Student: The target is a Slam-dependent surface lipoprotein from Haemophilus, or possibly one domain of it: MNICCEKFRDSHFGIVSSQDENTADYLFYNGNPTQAMPMSGTASYQGHAVFHDTDGINDTKLLVGQSTFNVDFGNKKLNGTLTANTIKPVNITADIKNNTFTGSATSEDFANKTRVEVQGKFFGENAKELGGIAESHDYDFGAAFDAKKQ

The starting minibinder is: KRKVLTLDEVWKELIKILSDPEKRKELSENSEEIIKEIVDEKFKKLSDTDKKVVTKIIAAQVKIAIKEGKIDILIQMLNNNWTEIRLGPKKN

Co-folded model of the target and the binder:
């Protein structure tokens, strides 16, 4: 079980894997959702990401990396990047609606037909944290992430 | 084939336990077993492996809150939170 950051926060995220033949990888995020979102301004966020192994070469361990985001609360846009050793950057764009965001991701590593959907929420007072998942419907790519406002 | 799981019924039971001082004490001492019983009852159609995974995710969050003495914050989170756990197959 890969749960990042052994410290109580307003948000949690991770990937759980098993060695059983019929076991699925489980992406999750949850926490204390922001009740009153900022209505203007911008903020930067930094945190972590964990990646489901998408190429089958390293099936014994999950890849851990970093996340960065820039959020424009006035225009309700989120842009970010997930990075790790051994992969090309994963670029996220998303629209914010209340305390949630939905969008998509791109990477040089994705096949032309691979569509990666992004969803997540803001957590804690004044949107101090965010967290979510990025995954493709064909199960070729999967990641969970969080970030803390800087 | 992706599974999307919401934990509303598990959260309702956890709130009852965390709101009762005697049951809260039992949860703090035996969290994984108590949460397993709730998951077994509320998710009868999940496989044994899926139930085990869901139990471990919830227990880890409860254990962290107990370790840091933040059970009241956890109750607030569960009262105001909606949780989604996505389930998907391993890549073959």
């Amino acid at each position: 079980m890969n749960i990042c950051c052994e410290k109580f926060r307003d948000s949690h995220f991770g990937i759980v894997s098993s060695q059983d033949e019929n076991t699925a990888d489980y992406l999750f995020y949850n926490g204390n959702p922001t009740q009153a979102m900022p209505m203007s301004g911008t903020a930067s966020y930094q945190g972590h990401a964990v990646f489901h192994d998408t190429d089958g070469i390293n099936d014994t361990k999950l890849l851990v990396g970093q996340s960065t985001f820039n959020v424009d609360f006035g225009n309700k846009k989120l842009n970010g990047t997930l990075t790790a050793n051994t992969i090309k950057p994963v670029n996220i764009t998303a629209d914010i609606k209340n305390n949630t965001f939905t969008g998509s991701a791109t990477s040089e590593d994705f096949a032309n037909k691979t569509r990666v959907e992004v969803q997540g929420k803001f957590f804690g007072e004044n949107a101090k944290e965010l967290g979510g998942i990025a995954e493709s419907h064909d199960y070729d790519f999967g990641a969970a992430f969080d970030a803390k406002k800087q | 084939k992706r599974k999307v799981l919401t934990l509303d019924e598990v959260w309702k039971e956890l709130i009852k336990i965390l709101s009762d001082p005697e049951k809260r004490k039992e949860l703090s001492e035996n969290s994984e077993e108590i949460i397993k019983e709730i998951v077994d009852e509320k998710f009868k159609k999940l496989s044994d492996t899926d139930k085990k995974v869901v139990t471990k995710i919830i227990a880890a969050q409860v254990k962290i809150a107990i370790k840091e003495g933040k059970i009241d914050i956890l109750i607030q989170m569960l009262n105001n939170n909606w949780t989604e756990i996505r389930l998907g197959p391993k890549k073959n």

Where do they meet?

Tutor: Binder helices 4 and 5 surround the target's loop residue F8, and helix 4 also covers V16, Y26 and F28. Binder strand 2 runs alongside the target strand bearing L27. All structures and binding changes here are computed predictions, not experimental observations.

Student: What happens with the binder mutations I64A and E84S?

Tutor: The pair is expected to hurt. I64 rests on target F8, while E84 only grazes F28, Y29 and Q119. Alanine may cover F8 less well, but the variant has no reliable pose, and neither mutation is isolated.

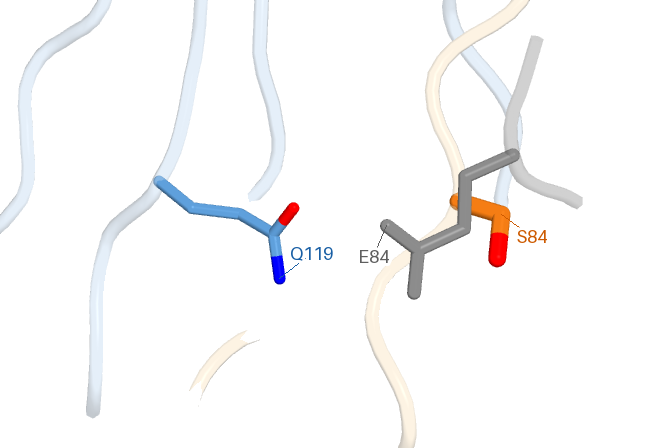
E84S near target Q119, overlaid on the earlier pose, with the old side chain gray, the new one orange and target residues blue. In every panel, a dashed line is a polar contact in that particular model; the description keeps to bonds found in a majority of the models.

Student: And E84D alone?

Tutor: It is a poorer predicted binder. Aspartate keeps the charge on a shorter side chain. With no dependable pose, the faint contacts of E84 leave the loss unexplained.

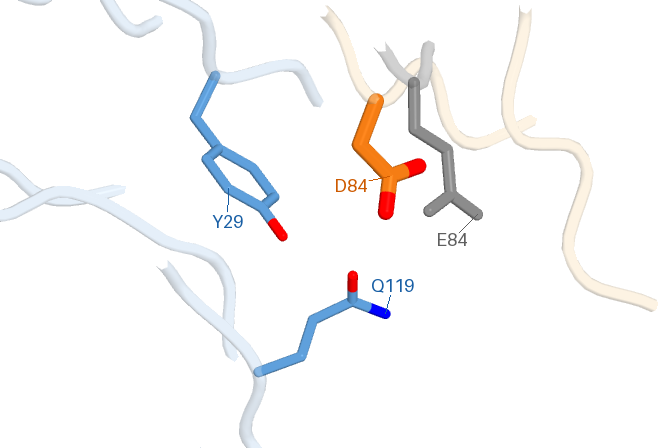
E84D with target Y29 and Q119.

Student: What about I73M in helix 5?

Tutor: Predicted binding is about unchanged. Methionine keeps isoleucine's contact with target F8 and adds R9, to no evident benefit. The starting design remains the incumbent, our best so far.

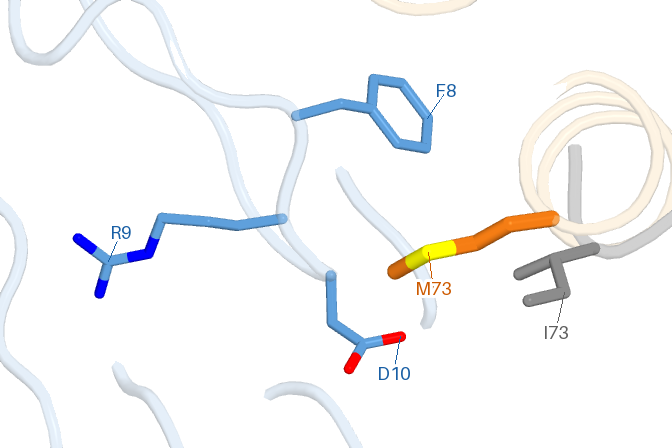
I73M with target F8, R9 and D10.

Student: A60L with T83E?

Tutor: That makes a poorer predicted binder, with an uncertain pose. A60 in helix 4 brushes target M1 and I3, and loop residue T83 lies against N30. Either added bulk or added charge could be responsible.

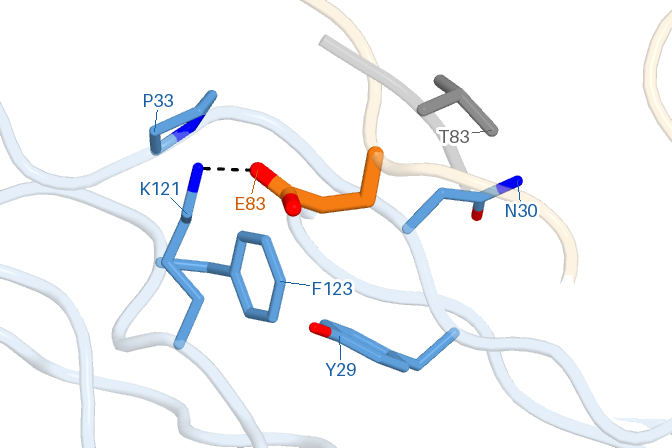
T83E with target Y29, N30, P33 and K121.

Student: How do I64L, T83F and G88A fare?

Tutor: They are expected to help, and this variant becomes the incumbent. L64 keeps target F8 and adds K7, while F83 stays against N30. In strand 2, where glycine hardly touched the target, A88 meets L27. Binder R86 and K91 also gain contacts with Q119 and Y139. More nonpolar packing is a plausible reason, though no single mutation can take the credit.

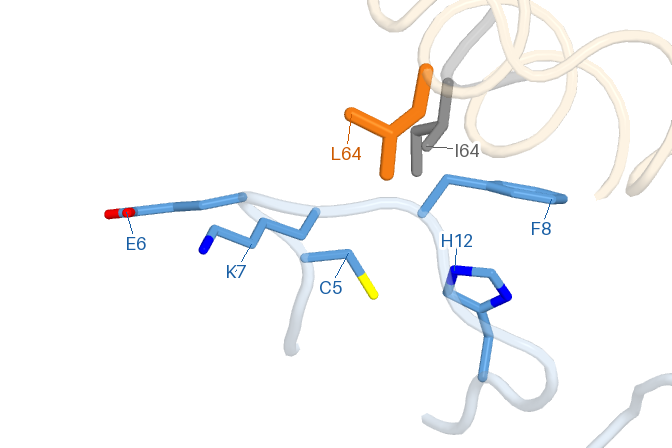
I64L with target E6, K7, F8 and H12.

Student: What does N80Y do?

Tutor: It is expected to hurt. N80 in helix 5 has no steady target contact, and the tyrosine variant cannot be placed reliably, so the contacts offer no explanation.

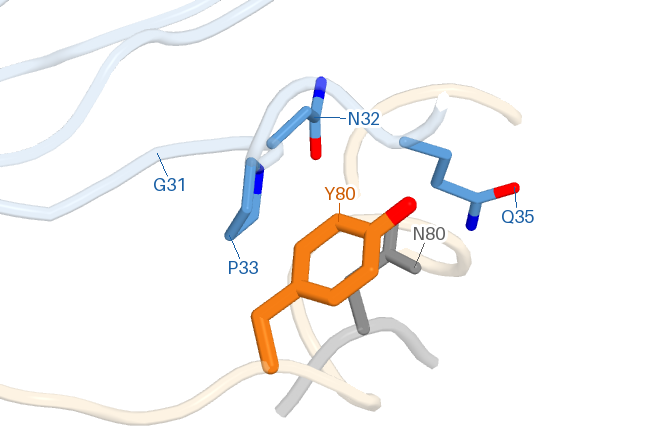
N80Y with target G31, N32, P33 and Q35.

Student: Suppose V53I is combined with E84D?

Tutor: The result is a much poorer predicted binder, without a trustworthy pose. V53 in helix 4 sits against target V16 and Y26, where isoleucine might be crowded. However, E84, which skims Y29, already fared badly as aspartate.

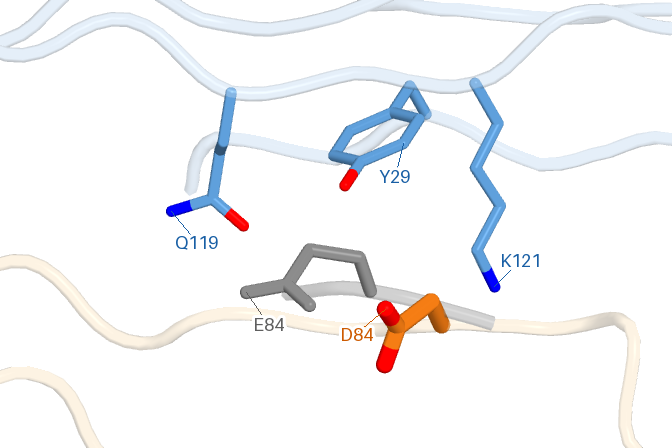
E84D with target Y29, Q119 and K121.

Student: W82K, E84N and K90M together?

Tutor: They are expected to hurt. Loop residue W82 leans on target P33, which lysine scarcely reaches, and N84 remains peripheral. In strand 2, K90 trades its salt bridge to D25 for a backbone hydrogen bond there and methionine packing on L27, H52 and G142. Binder R2 also loses a salt bridge to E117. The losses may outweigh the new packing.

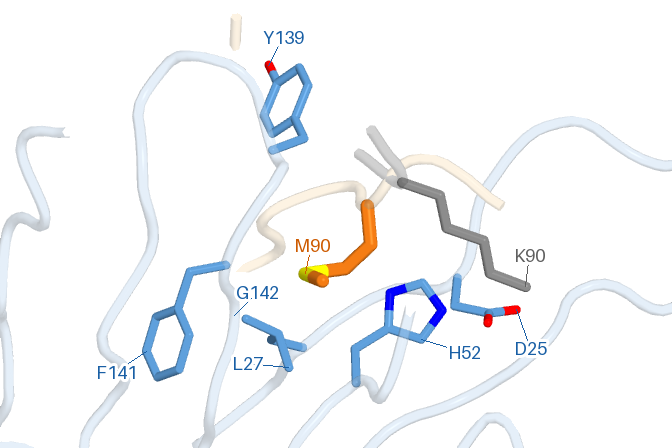
K90M with target D25, L27, H52 and G142, the old binder overlaid on the new pose.

Student: What of Q61M with L74D?

Tutor: This is a far poorer predicted binder, and its pose is unresolved. Q61 in helix 4 hydrogen bonds to target H12 and N30, which methionine is ill suited to do. L74 in helix 5 touches F8, so aspartate would put a charge beside that nonpolar ring. Either could be costly.

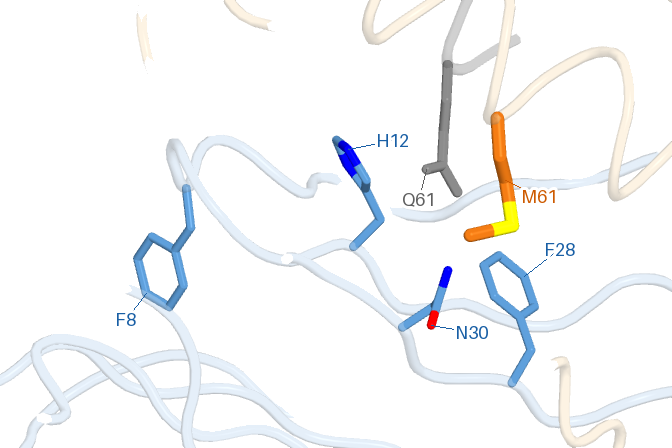
Q61M with target F8, H12, F28 and N30.

Student: And R2I, near the binder's N-terminus?

Tutor: It is a far better predicted binder and the new incumbent. Arginine forms salt bridges with target E117 and E135, whereas isoleucine settles against Q119 and I133. Binder R86 also gains a backbone hydrogen bond with Y29, though it nears the like-charged K121. Perhaps nonpolar packing and better strand pairing outweigh salt bridges that must compete with water.

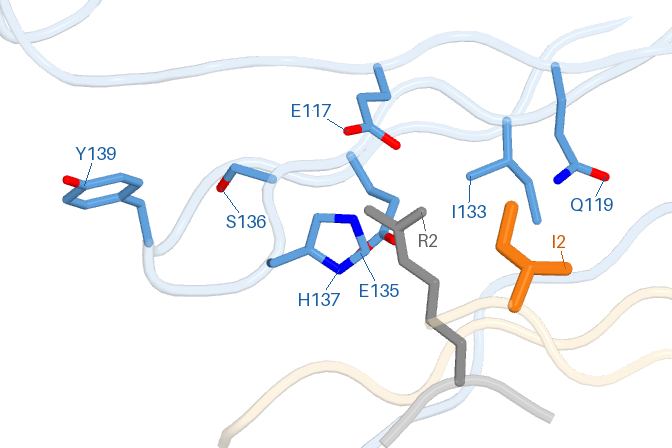
R2I with target E117, Q119, I133 and E135.

Student: How about I57E, A88V and K90N?

Tutor: These are expected to hurt badly, and no convincing pose emerges. I57 in helix 4 covers target V16 and F28, an unfriendly place for a charge. A88 pairs its backbone with L27 and touches I133, where valine might not fit. K90 now contacts D25, L27, H52 and F141 and forms a salt bridge with E135, which asparagine cannot. The blame cannot be divided.

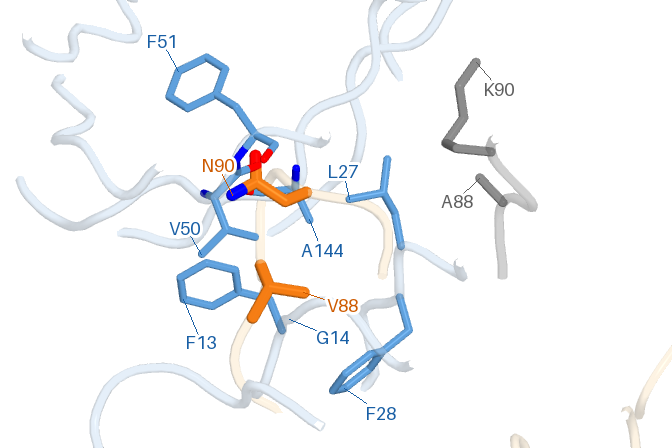
K90N and A88V overlaid on the earlier pose, with target F13, G14, L27 and F28.

Student: V53I, A65S and A88S?

Tutor: Again the variant is a much poorer predicted binder with a doubtful pose. V53I adds bulk against target V16 and Y26, while the serines bring hydroxyls to where A65 meets F8 and A88 meets I133. These nonpolar contacts may favor the original small side chains.

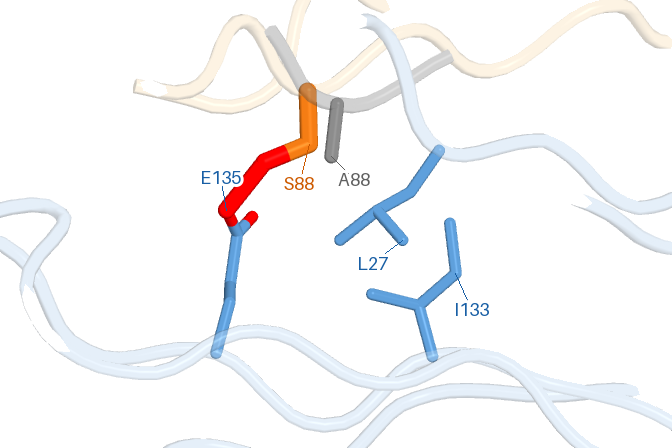
A88S with target L27, I133 and E135.

Student: What comes of L64A, E68L and L74A?

Tutor: They are expected to hurt greatly. All three original residues touch target F8, with L64 also reaching E6 and K7, and E68 contacting K7 and hydrogen bonding to the F8 backbone. The variant's pose is unclear, but it probably loses both packing and that bond.

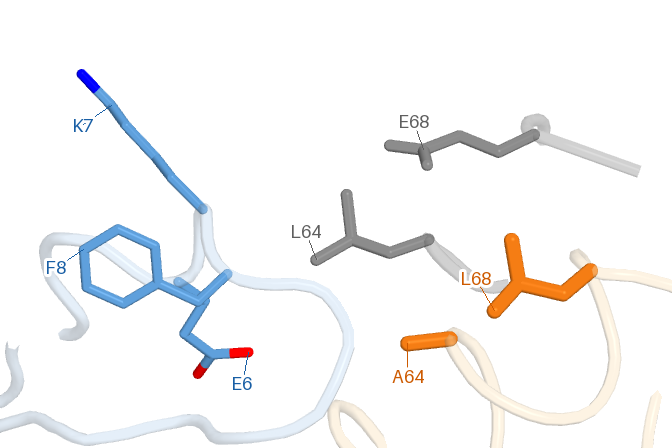
L64A and E68L with target E6, K7 and F8.

Student: And R86Y with K90M?

Tutor: This is a better predicted binder and takes over as incumbent. Y86 keeps the backbone bond to target Y29, drops a hydrogen bond to Q119, and packs against K121 without arginine's like charge. M90 gives up the E135 salt bridge and F141 hydrogen bond, keeps D25, L27 and H52, and adds Y139 and G142. Charge relief and packing may both contribute, but K90M also appeared in a losing variant, so its own worth is unsettled.

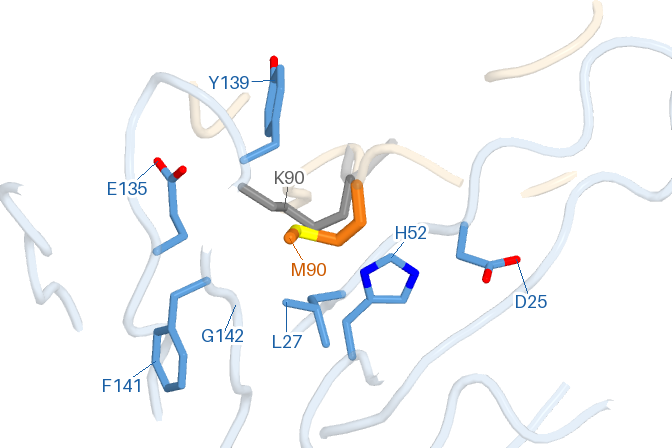
K90M with target D25, L27, H52, E135, Y139 and G142.

Student: What about M77Q in helix 5?

Tutor: It is expected to hurt severely. Methionine lies against target F8, D10 and N32. Glutamine keeps N32 and hydrogen bonds to D10 but leaves F8, suggesting that a polar bond cannot replace cover on that ring.

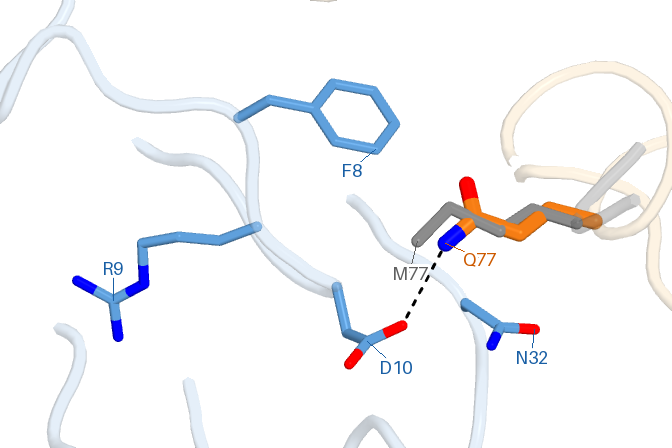
M77Q with target F8, R9, D10 and N32.

Student: Which design is best overall?

Tutor: The one carrying R2I, I64L, T83F, R86Y, G88A and K90M, a far better predicted binder than the start, with a confidently modelled interface: KIKVLTLDEVWKELIKILSDPEKRKELSENSEEIIKEIVDEKFKKLSDTDKKVVTKIIAAQVKLAIKEGKIDILIQMLNNNWFEIYLAPMKN

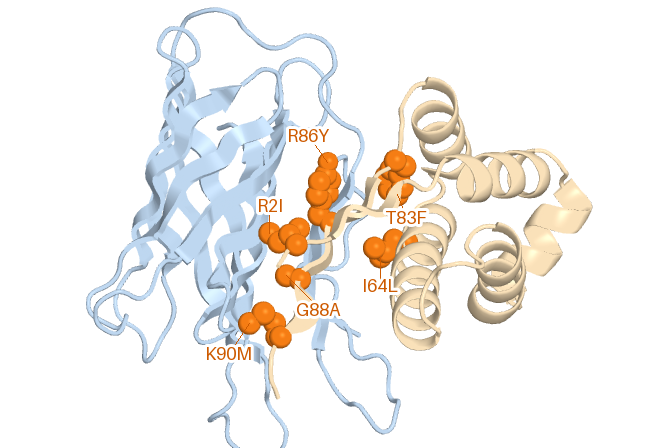
The final complex, target pale blue and binder pale orange, with side chains that differ from the start as orange spheres.

Student: So what does this target want?

Tutor: The predictions favor nonpolar cover around target F8, from binder L64, A65, L74 and especially M77, and over V16, Y26 and F28, from V53 and I57. The best design also keeps hydrogen bonds from Q61 to N30 and from E68 to the F8 backbone.

They favor a binder strand paired with target Y29, L27 and D25, with an aromatic at 86, alanine at 88 and methionine at 90, preceded by phenylalanine at 83, although these side chains only succeed in combination. The clearest single gain is isoleucine at binder position 2, against target Q119 and I133.

They disfavor glutamine at binder position 77, tyrosine at 80 and aspartate at 84. On weaker evidence from combined mutations, avoid enlarging V53, shrinking L64, or adding polar groups against the target's nonpolar patches.